Q: How does a binder grip a patch of helix and loop where small hydrophobic spots lie among charged and polar groups? That is the problem posed by our target, a transcriptional activator from Actinomycetes, or possibly one domain of it.

The target sequence is: MLDGTEAVKRASQFELPADTPRERVGHHWIDLARGQLYHGDRRQALVALQKARRIAPSQTRYHPMVHETIRVLVHHEHRRSDTLSGFARWIGLKL

The starting binder, a nanobody, is: EVQLVESGGGVVQPGGSLRLSCVASRINFRSSIMAWYRQTPGNQRDWLATILSSGSTVYADSVKGRFTVSRDNAKNTVYLQMNSLRPEDTALYYCRDLNNDYWGQGTLVTVSS

In silico complex, binder last:
Amino acid sequence: MLDGTEAVKRASQFELPADTPRERVGHHWIDLARGQLYHGDRRQALVALQKARRIAPSQTRYHPMVHETIRVLVHHEHRRSDTLSGFARWIGLKL
Amino acid sequence: EVQLVESGGGVVQPGGSLRLSCVASRINFRSSIMAWYRQTPGNQRDWLATILSSGSTVYADSVKGRFTVSRDNAKNTVYLQMNSLRPEDTALYYCRDLNNDYWGQGTLVTVSS
Repeated sequence: MLDGTEAVKRASQFELPADTPRERVGHHWIDLARGQLYHGDRRQALVALQKARRIAPSQTRYHPMVHETIRVLVHHEHRRSDTLSGFARWIGLKL
Repeated sequence: EVQLVESGGGVVQPGGSLRLSCVASRINFRSSIMAWYRQTPGNQRDWLATILSSGSTVYADSVKGRFTVSRDNAKNTVYLQMNSLRPEDTALYYCRDLNNDYWGQGTLVTVSS
């Protein structure tokens, strides 16, 4: 499992020129979400995952790191937002 | 229209220090993830350091111990303190908003013997 510090390094090293394939752009946002979660930025982690969902939905929906990130977010939220709950259902996570 | 403006570049001797600033406008700075990069002619940009909204920092191995990134949310500013400068640190230095993939125009640092 990619730890949060390495996820931040990976996301930071990745540039996003206009011709970047959608899947590579999606990985940038997934890496950023993992780094944000590891460093305590839970709300921003969800924002990053929503960006990944928009640009590369199939990759995002089945990505193991996305599932783990959402599972952790759900575990830490006493009052889940509609956005978090909808994302969890979309990836098939039992609530 | 996000604007990132770097400043503080200049000419310094080897062993010297320099503090770069990057002022951000029209972004949610308190929740931003900001990073510094540098580029020499003919090469890709090298990542140097990242600072998360929490204040947590991550550094490239090449600058760890010499460079320090910090932020001042009241001034919408991220800083790069560069110590023990070497001629190979000569480059154009950029800041970047990782949340939205915006880049500044850069500030030139020249380290000459």

A: Nonpolar surfaces have to fit together, and polar groups that give up water need new partners. Every structure and binding outcome here comes from prediction, not measurement. Residues are numbered sequentially along each chain, without an antibody numbering scheme.

At the start, the binder's CDR2 lies against the target from Thr5, Val8 and Lys9 across to His39 and Asp41. CDR1 touches target Leu32, Gln36 and Gln44. The framework and CDR3 meet the target's stretch from Ser12 to Leu16, where binder Arg45 forms a salt bridge with Glu15.

Q: How does Asn99 to Ile, in CDR3, alter the way the binder recognises the target?

A: Predicted recognition is essentially unchanged, so the starting design stays. The backbone of Asn99 hydrogen-bonds to target Lys51. Ile rests against that lysine, and its backbone bonds to target Trp29 instead. Binder Leu98 gains a bond to target His28 while binder Ile33 leaves target Leu32, so the changes may cancel.

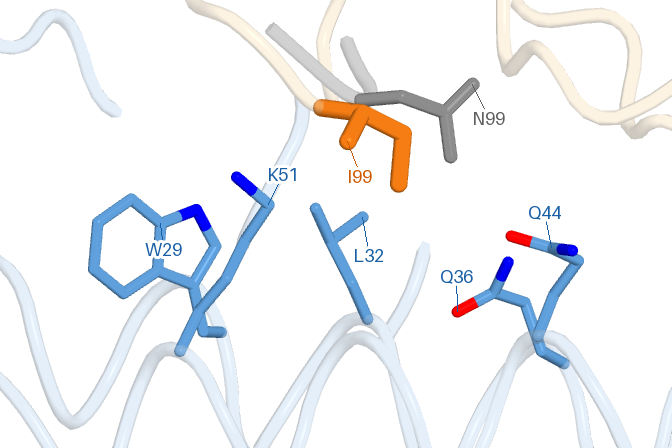
Asn99 to Ile near target Trp29, Leu32 and Lys51, with the old side chain gray, the new one orange and target residues blue. These views use one predicted model apiece and draw its polar contacts as dashes; the text counts only contacts that most of the models share.

Q: Suppose Asp101 to Asn were introduced into CDR3. What would happen to binding?

A: It would likely improve, and this becomes the best design so far. Asp only leans on target Leu16. Asn keeps that contact and hydrogen-bonds to the backbone of target Glu15 and Leu16. An amide can donate hydrogen bonds where a carboxylate cannot, and it removes a negative charge near Glu15; both probably help.

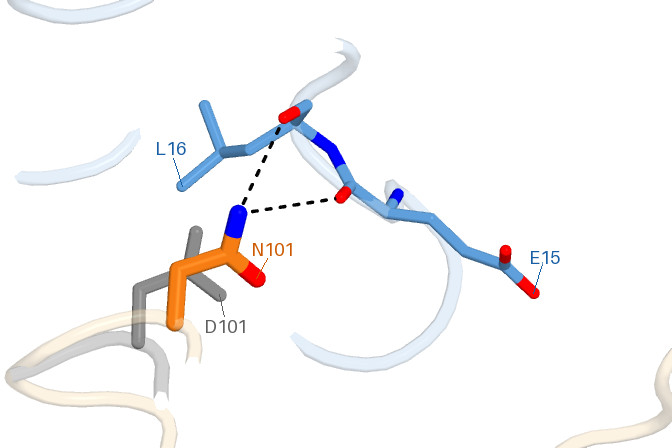
Asp101 to Asn beside target Glu15 and Leu16.

Q: Is the Leu98 to Tyr variant, also in CDR3, worse at binding than the best design so far?

A: Yes, it is predicted to be worse, so Leu stays. Leu touches target Ser12 and Leu32. Tyr gives up Leu32, reaches target Ala11 and His28, and bonds to the backbone of Ala11 and Ser12. Binder Ser31 and Leu52 each lose a contact while others appear, so the larger ring may shift the binder.

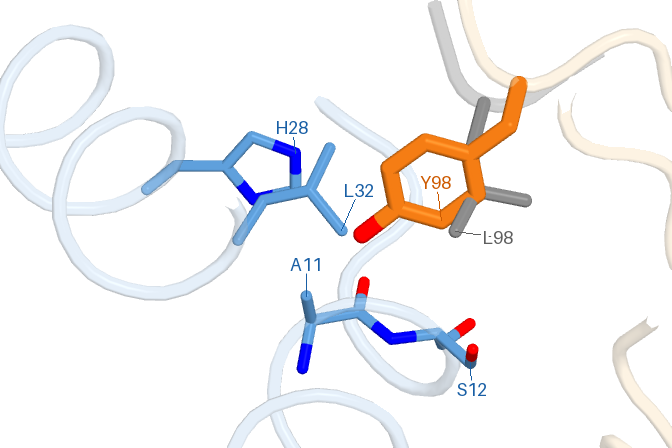
Leu98 to Tyr among target Ala11, Ser12, His28 and Leu32.

Q: How does Asn101 to Arg affect recognition?

A: Modelled recognition is about the same, and Asn stays. Arg still touches target Leu16 and bonds to its backbone, though the bond to target Glu15 goes. This position seems to accept hydrogen-bond donors of quite different lengths.

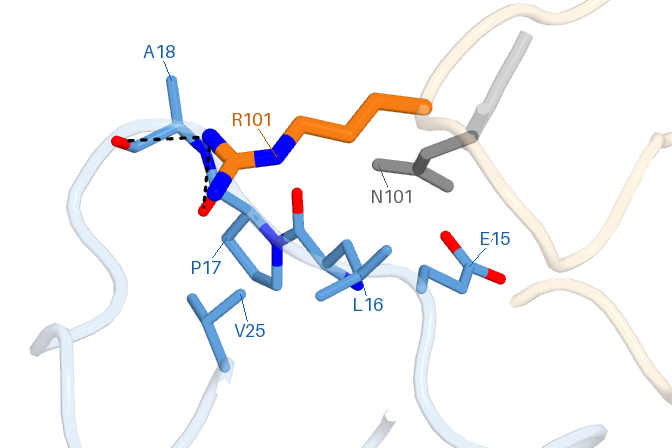
Asn101 to Arg near target Glu15, Leu16 and Pro17.

Q: Suppose Arg96 to Asn and Asn101 to Ile were introduced together in CDR3. What then?

A: Binding would probably weaken greatly, so neither is kept. Arg96 bonds to the backbone of target Ser12 and Phe14 and lies against Glu15, whereas the shorter Asn finds no lasting contact. Ile101 touches target Leu16, but its side chain cannot hydrogen-bond. Both mutations remove bonds to the same stretch of backbone, and either could account for the drop.

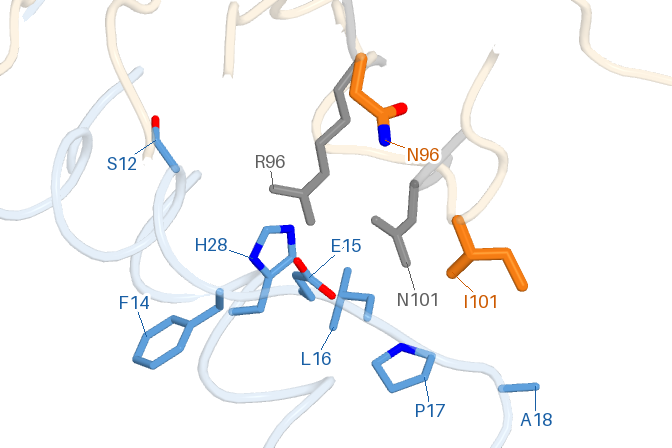
Arg96 to Asn and Asn101 to Ile along target Ser12, Phe14, Glu15 and Leu16.

Q: With Thr50 to Ile in CDR2 and Arg96 to Lys, is the binder worse?

A: Yes, far worse in the prediction, which cannot place it reliably; both are dropped. Thr50 touches target Val8 and hydrogen-bonds to target Ser12, and Ile has no hydroxyl for that bond. Lys keeps the charge of Arg96 but lacks its broad guanidinium group. Either loss might matter.

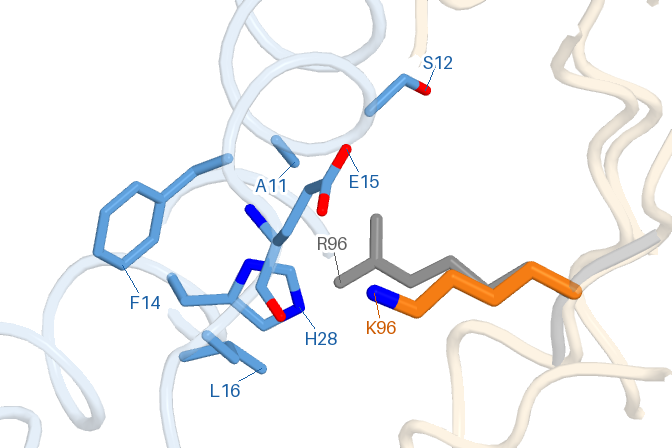
Arg96 to Lys, laid onto the earlier design's pose, near target Ser12, Phe14 and Glu15.

Q: What do Leu52 to Phe and Val58 to Gln, both in CDR2, do to recognition?

A: It is predicted to worsen sharply, and the pair is discarded. Phe keeps Leu's contacts with target Val8 and His39 but loses Gln36. Val58 nestles against target Thr5, Val8 and Lys9, while Gln reaches only Thr5. A flexible polar side chain may cover that helix poorly, though Phe could share the blame.

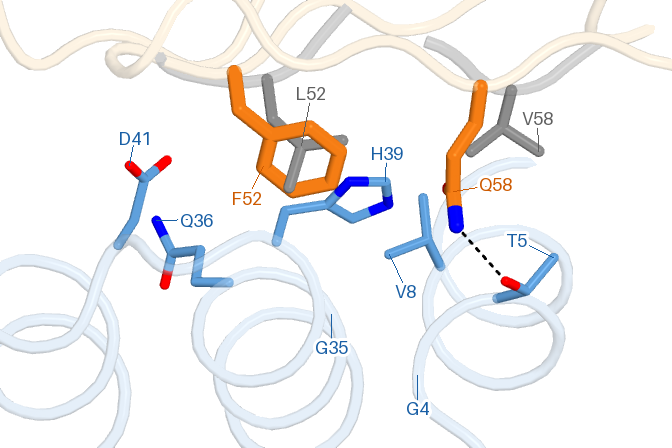
Leu52 to Phe and Val58 to Gln near target Thr5, Val8, Gln36 and His39.

Q: Suppose the next step brings Ile33 to Val in CDR1 and Ser54 to Asn in CDR2. What happens to binding?

A: It would likely improve, making this the best design so far, with Asn101 carried along. Val keeps target Leu32 but lets go of Gln36. Asn54, like Ser, bonds to the backbone of target His39, and it also lies against target Asp41. Binder Asp61 gains a salt bridge to target Lys9 as some other contacts fade. The binder may settle differently, but neither mutation can be credited alone.

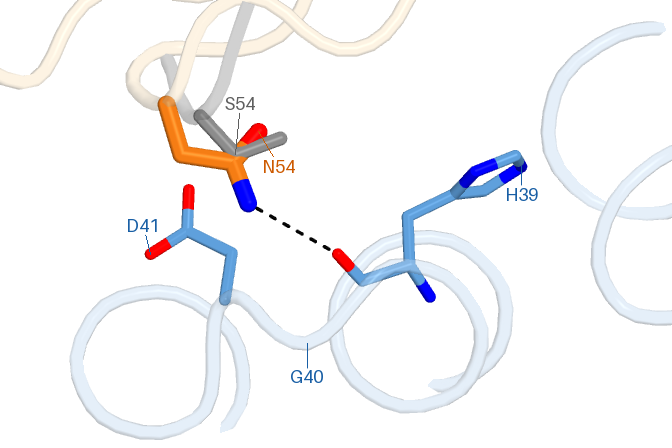
Ser54 to Asn beside target His39, Gly40 and Asp41.

Q: Does Val58 to Leu bind less well than this design?

A: Yes, the prediction is worse, so Val stays. Leu touches only target Val8, losing Thr5 and Lys9, and binder Asp61 loses its salt bridge. Since both side chains are hydrophobic, the compact shape of Val is probably what suits this helix.

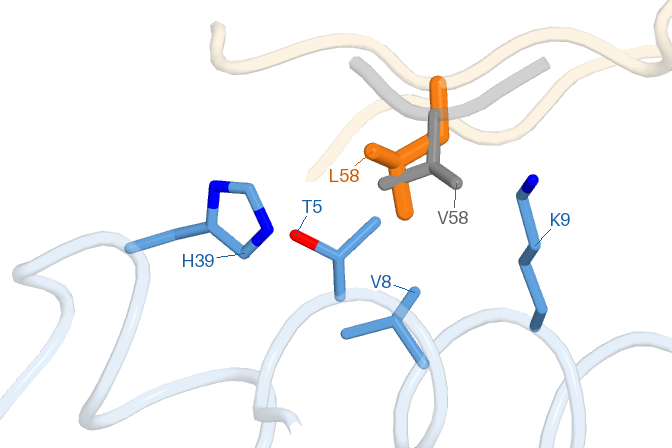
Val58 to Leu near target Thr5, Val8 and Lys9.

Q: How does returning Asn101 to Asp alter recognition?

A: Predicted recognition worsens, and Asn is retained. Asp still touches target Leu16, but the bonds to the backbone of target Glu15 and Leu16 vanish, and binder Arg96 slips off Glu15. This supports the idea that the loop prefers a donor to an acid.

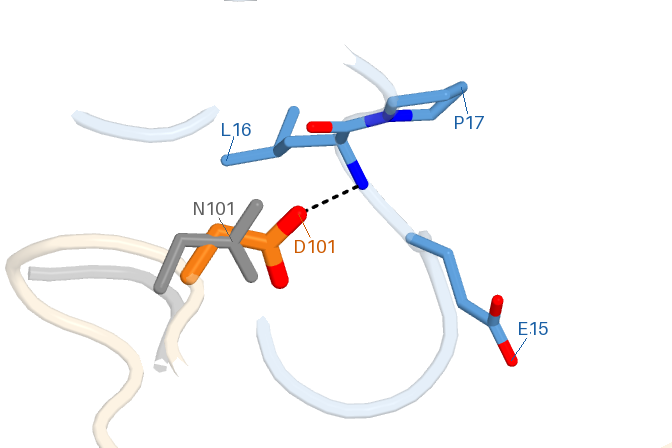
Asn101 to Asp beside target Glu15 and Leu16.

Q: Suppose CDR2 took Leu52 to Thr and Ser56 to Ala. How would it bind?

A: Probably more weakly, so neither is adopted. Both positions still touch target His39, but the shorter Thr no longer reaches target Gln36. Binder Asn54 also loses target Asp41, and the Asp61 salt bridge goes. Smaller side chains may support this loop less well, though their separate effects are unknown.

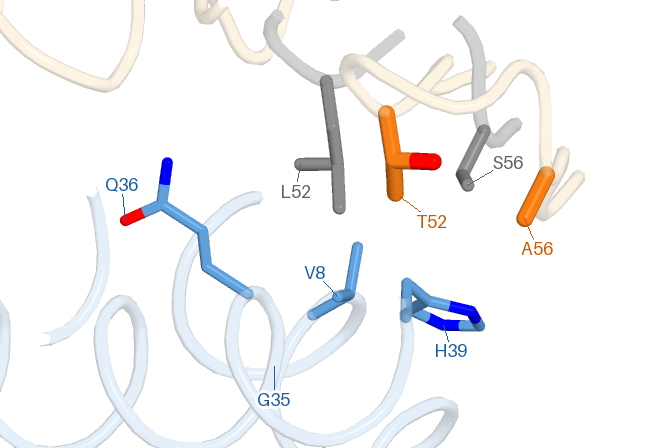
Leu52 to Thr and Ser56 to Ala near target Gln36 and His39.

Q: Is a variant with Leu52 to Asn and its neighbour Ser53 to His worse than the best design so far?

A: Yes, it is predicted to be far worse, with no dependable binding position, and is set aside. Asn replaces a nonpolar side chain that touches target Gln36 and His39, and His replaces the small hydroxyl bonded to target Asp41. Lost packing or crowding could be responsible.

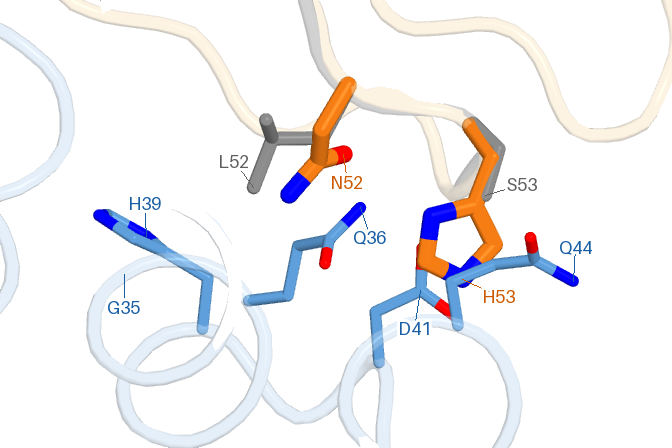
Leu52 to Asn and Ser53 to His, laid onto the earlier design's pose, near target Gln36, His39 and Asp41.

Q: How do Asn54 to Ser and Asn101 to Asp together change recognition?

A: Modelled recognition worsens greatly, so both asparagines stay. Asp101 again loses the bonds to the backbone of target Glu15 and Leu16. Ser54 keeps the bond to target His39 and trades packing against Asp41 for a backbone bond to it, while the Asp61 salt bridge disappears. The drop exceeds that for Asp101 alone, suggesting that Asn54 helps in this setting.

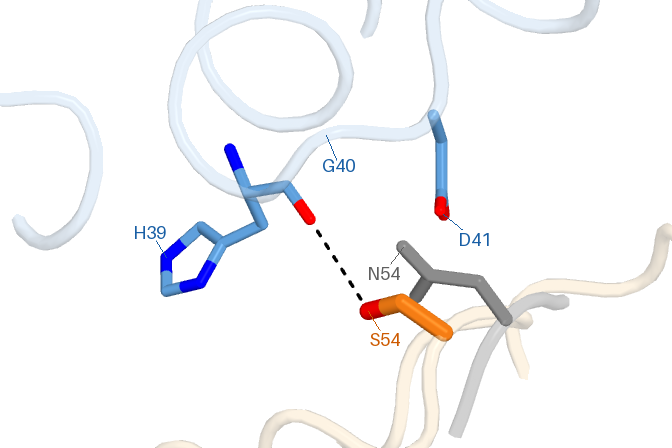
Asn54 to Ser beside target His39, Gly40 and Asp41.

Q: Suppose Asn99 to Ala were introduced. What would binding do?

A: Probably change very little, and Asn remains. The bond to target Lys51 comes from the binder's backbone, so Ala makes it too. The side chain appears to contribute little.

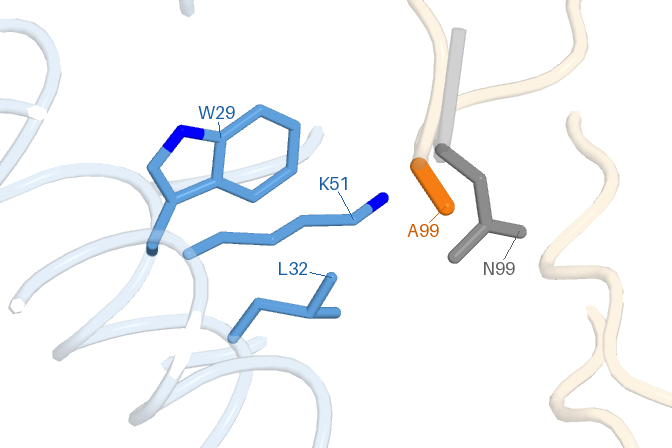
Asn99 to Ala near target Trp29, Leu32 and Lys51.

Q: Is the binder worse with Ser53 to Asn and Arg96 to Pro?

A: Yes, far worse by prediction, with no trustworthy placement, so both are rejected. Pro cannot supply the bonds from Arg96 to the backbone of target Ser12 and Phe14, and it may distort the base of CDR3. Asn53 could also disturb the bond to target Asp41.

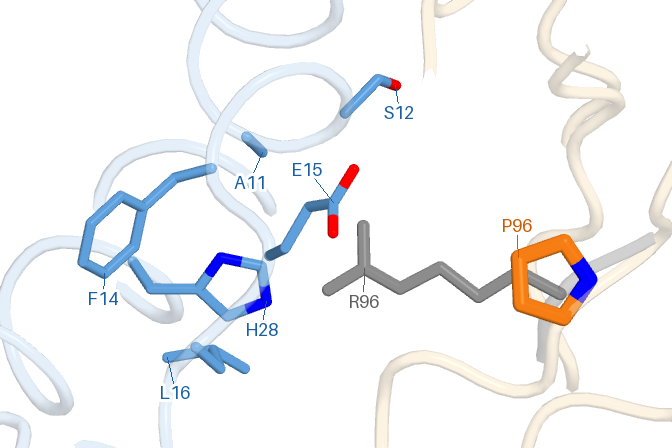
Arg96 to Pro, laid onto the earlier design's pose, near target Ser12, Phe14 and Glu15.

Q: How do Val58 to Tyr and Leu98 to Lys alter recognition?

A: It is expected to worsen greatly, leaving the binding position uncertain, and neither is kept. Tyr puts a large ring where Val fits against target Thr5, Val8 and Lys9. Lys puts a charge where Leu touches target Ser12. Either could plausibly unsettle the interface.

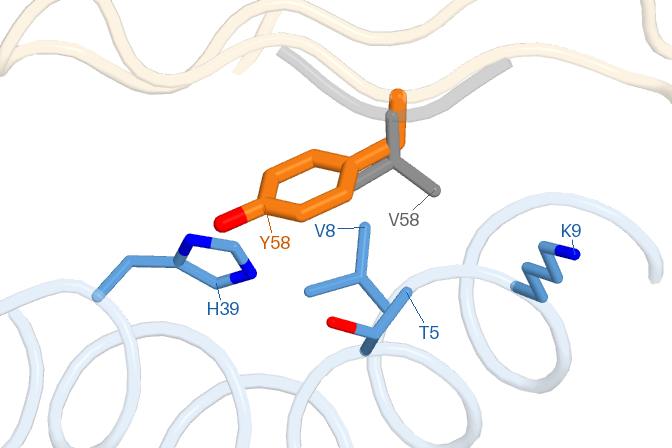
Val58 to Tyr, laid onto the earlier design's pose, near target Thr5, Val8 and Lys9.

Q: Suppose Arg96 to Asn came with Asn99 to Tyr. What would happen?

A: Binding would probably weaken, so the best design so far stands. In place of a backbone bond to target Lys51, Tyr99 lies against target Trp29, Leu32 and Lys51 and bonds to Gln36 and Gln44. But Asn96 again holds nothing steadily, and binder Asn101 loses its bond to target Glu15. Losing Arg may outweigh whatever Tyr offers.

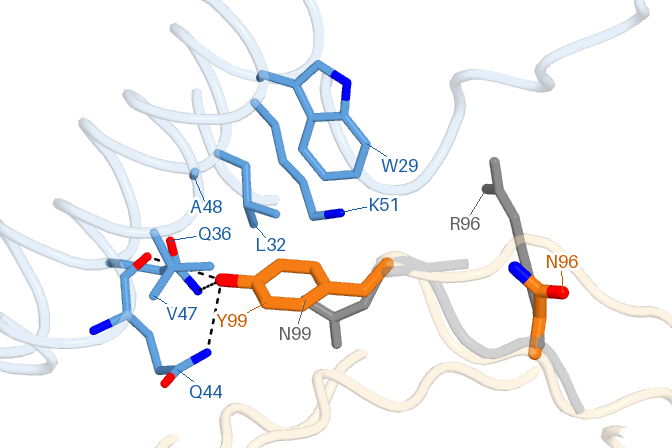
Asn99 to Tyr and Arg96 to Asn, with target Trp29, Leu32, Gln36, Gln44 and Lys51.

Q: Is a variant carrying Asn54 to Ser and Asn99 to Ile worse at binding?

A: No, the two designs are predicted to be comparable, and nothing is carried forward. Ser54 leaves the backbone of target His39 and bonds to target Asp41 through both side chain and backbone. Ile99 loses the bond to target Lys51 and only grazes its surroundings. Any advantage of Asn54 therefore seems to depend on context.

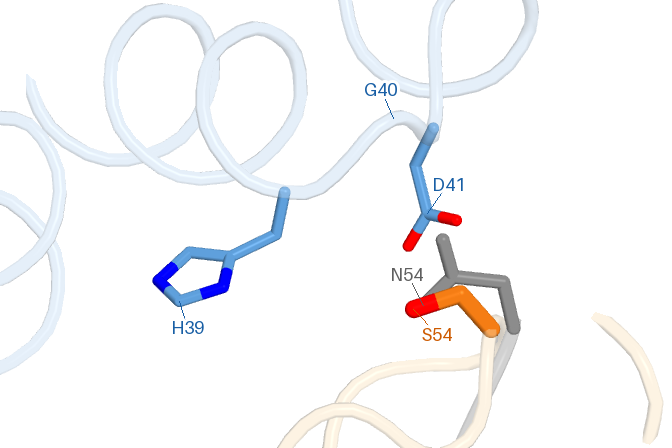
Asn54 to Ser near target His39, Gly40 and Asp41.

Q: What do Leu52 to Phe and Ser53 to Phe do to recognition?

A: Predicted recognition worsens greatly, no reliable arrangement emerges, and both are dropped. Adjacent rings may crowd the area where Leu52 meets target Gln36 and His39, and Phe53 cannot make the hydroxyl's bond to target Asp41.

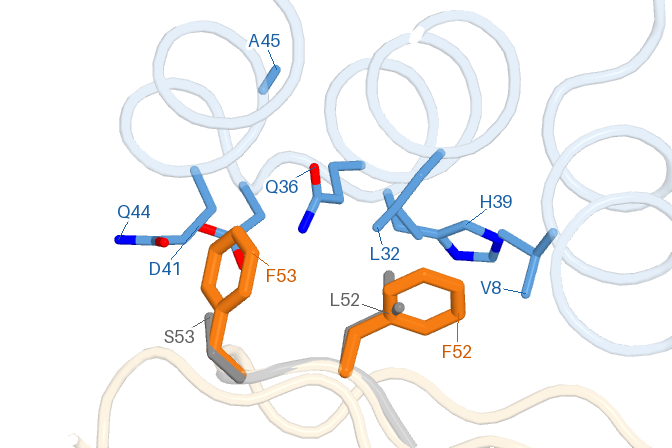
Leu52 to Phe and Ser53 to Phe, laid onto the earlier design's pose, near target Gln36, His39 and Asp41.

Q: Which design is best overall?

A: The one carrying Ile33 to Val, Ser54 to Asn and Asp101 to Asn. It is predicted to bind far better than the start, with a confidently modelled interface.

Its sequence is: EVQLVESGGGVVQPGGSLRLSCVASRINFRSSVMAWYRQTPGNQRDWLATILSNGSTVYADSVKGRFTVSRDNAKNTVYLQMNSLRPEDTALYYCRDLNNNYWGQGTLVTVSS

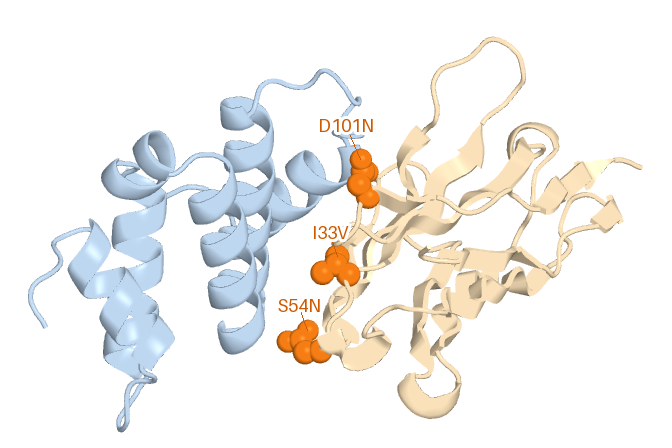
The whole final complex, with the target pale blue, the binder pale orange and side chains that differ from the start as orange spheres.

Q: What does this target want from a binder?

A: The predictions favor hydrogen-bond donors facing the target backbone from Ser12 to Leu16. At binder position 101, Asn or Arg serves and Asp is best avoided. Every variant lacking Arg96 fares worse, though each carries another mutation too. In the binder's framework, Tyr37 and Trp47 meet target Ser12, and Arg45 and Asp61 pair with target Glu15 and Lys9.

Elsewhere they favor modest side chains: binder Val58 against target Thr5, Val8 and Lys9, and Leu rather than Tyr at 98. Paired mutations point less firmly to binder Val33 at target Leu32, Thr50 at Ser12, Leu52 at Gln36 and His39, and small polar Ser53 and Asn54 beside Asp41. Position 99 tolerates Asn, Ala or Ile. The predictions discourage bulky rings at 52, 53 and 58, and giving up bonds to the target's backbone for extra contacts elsewhere.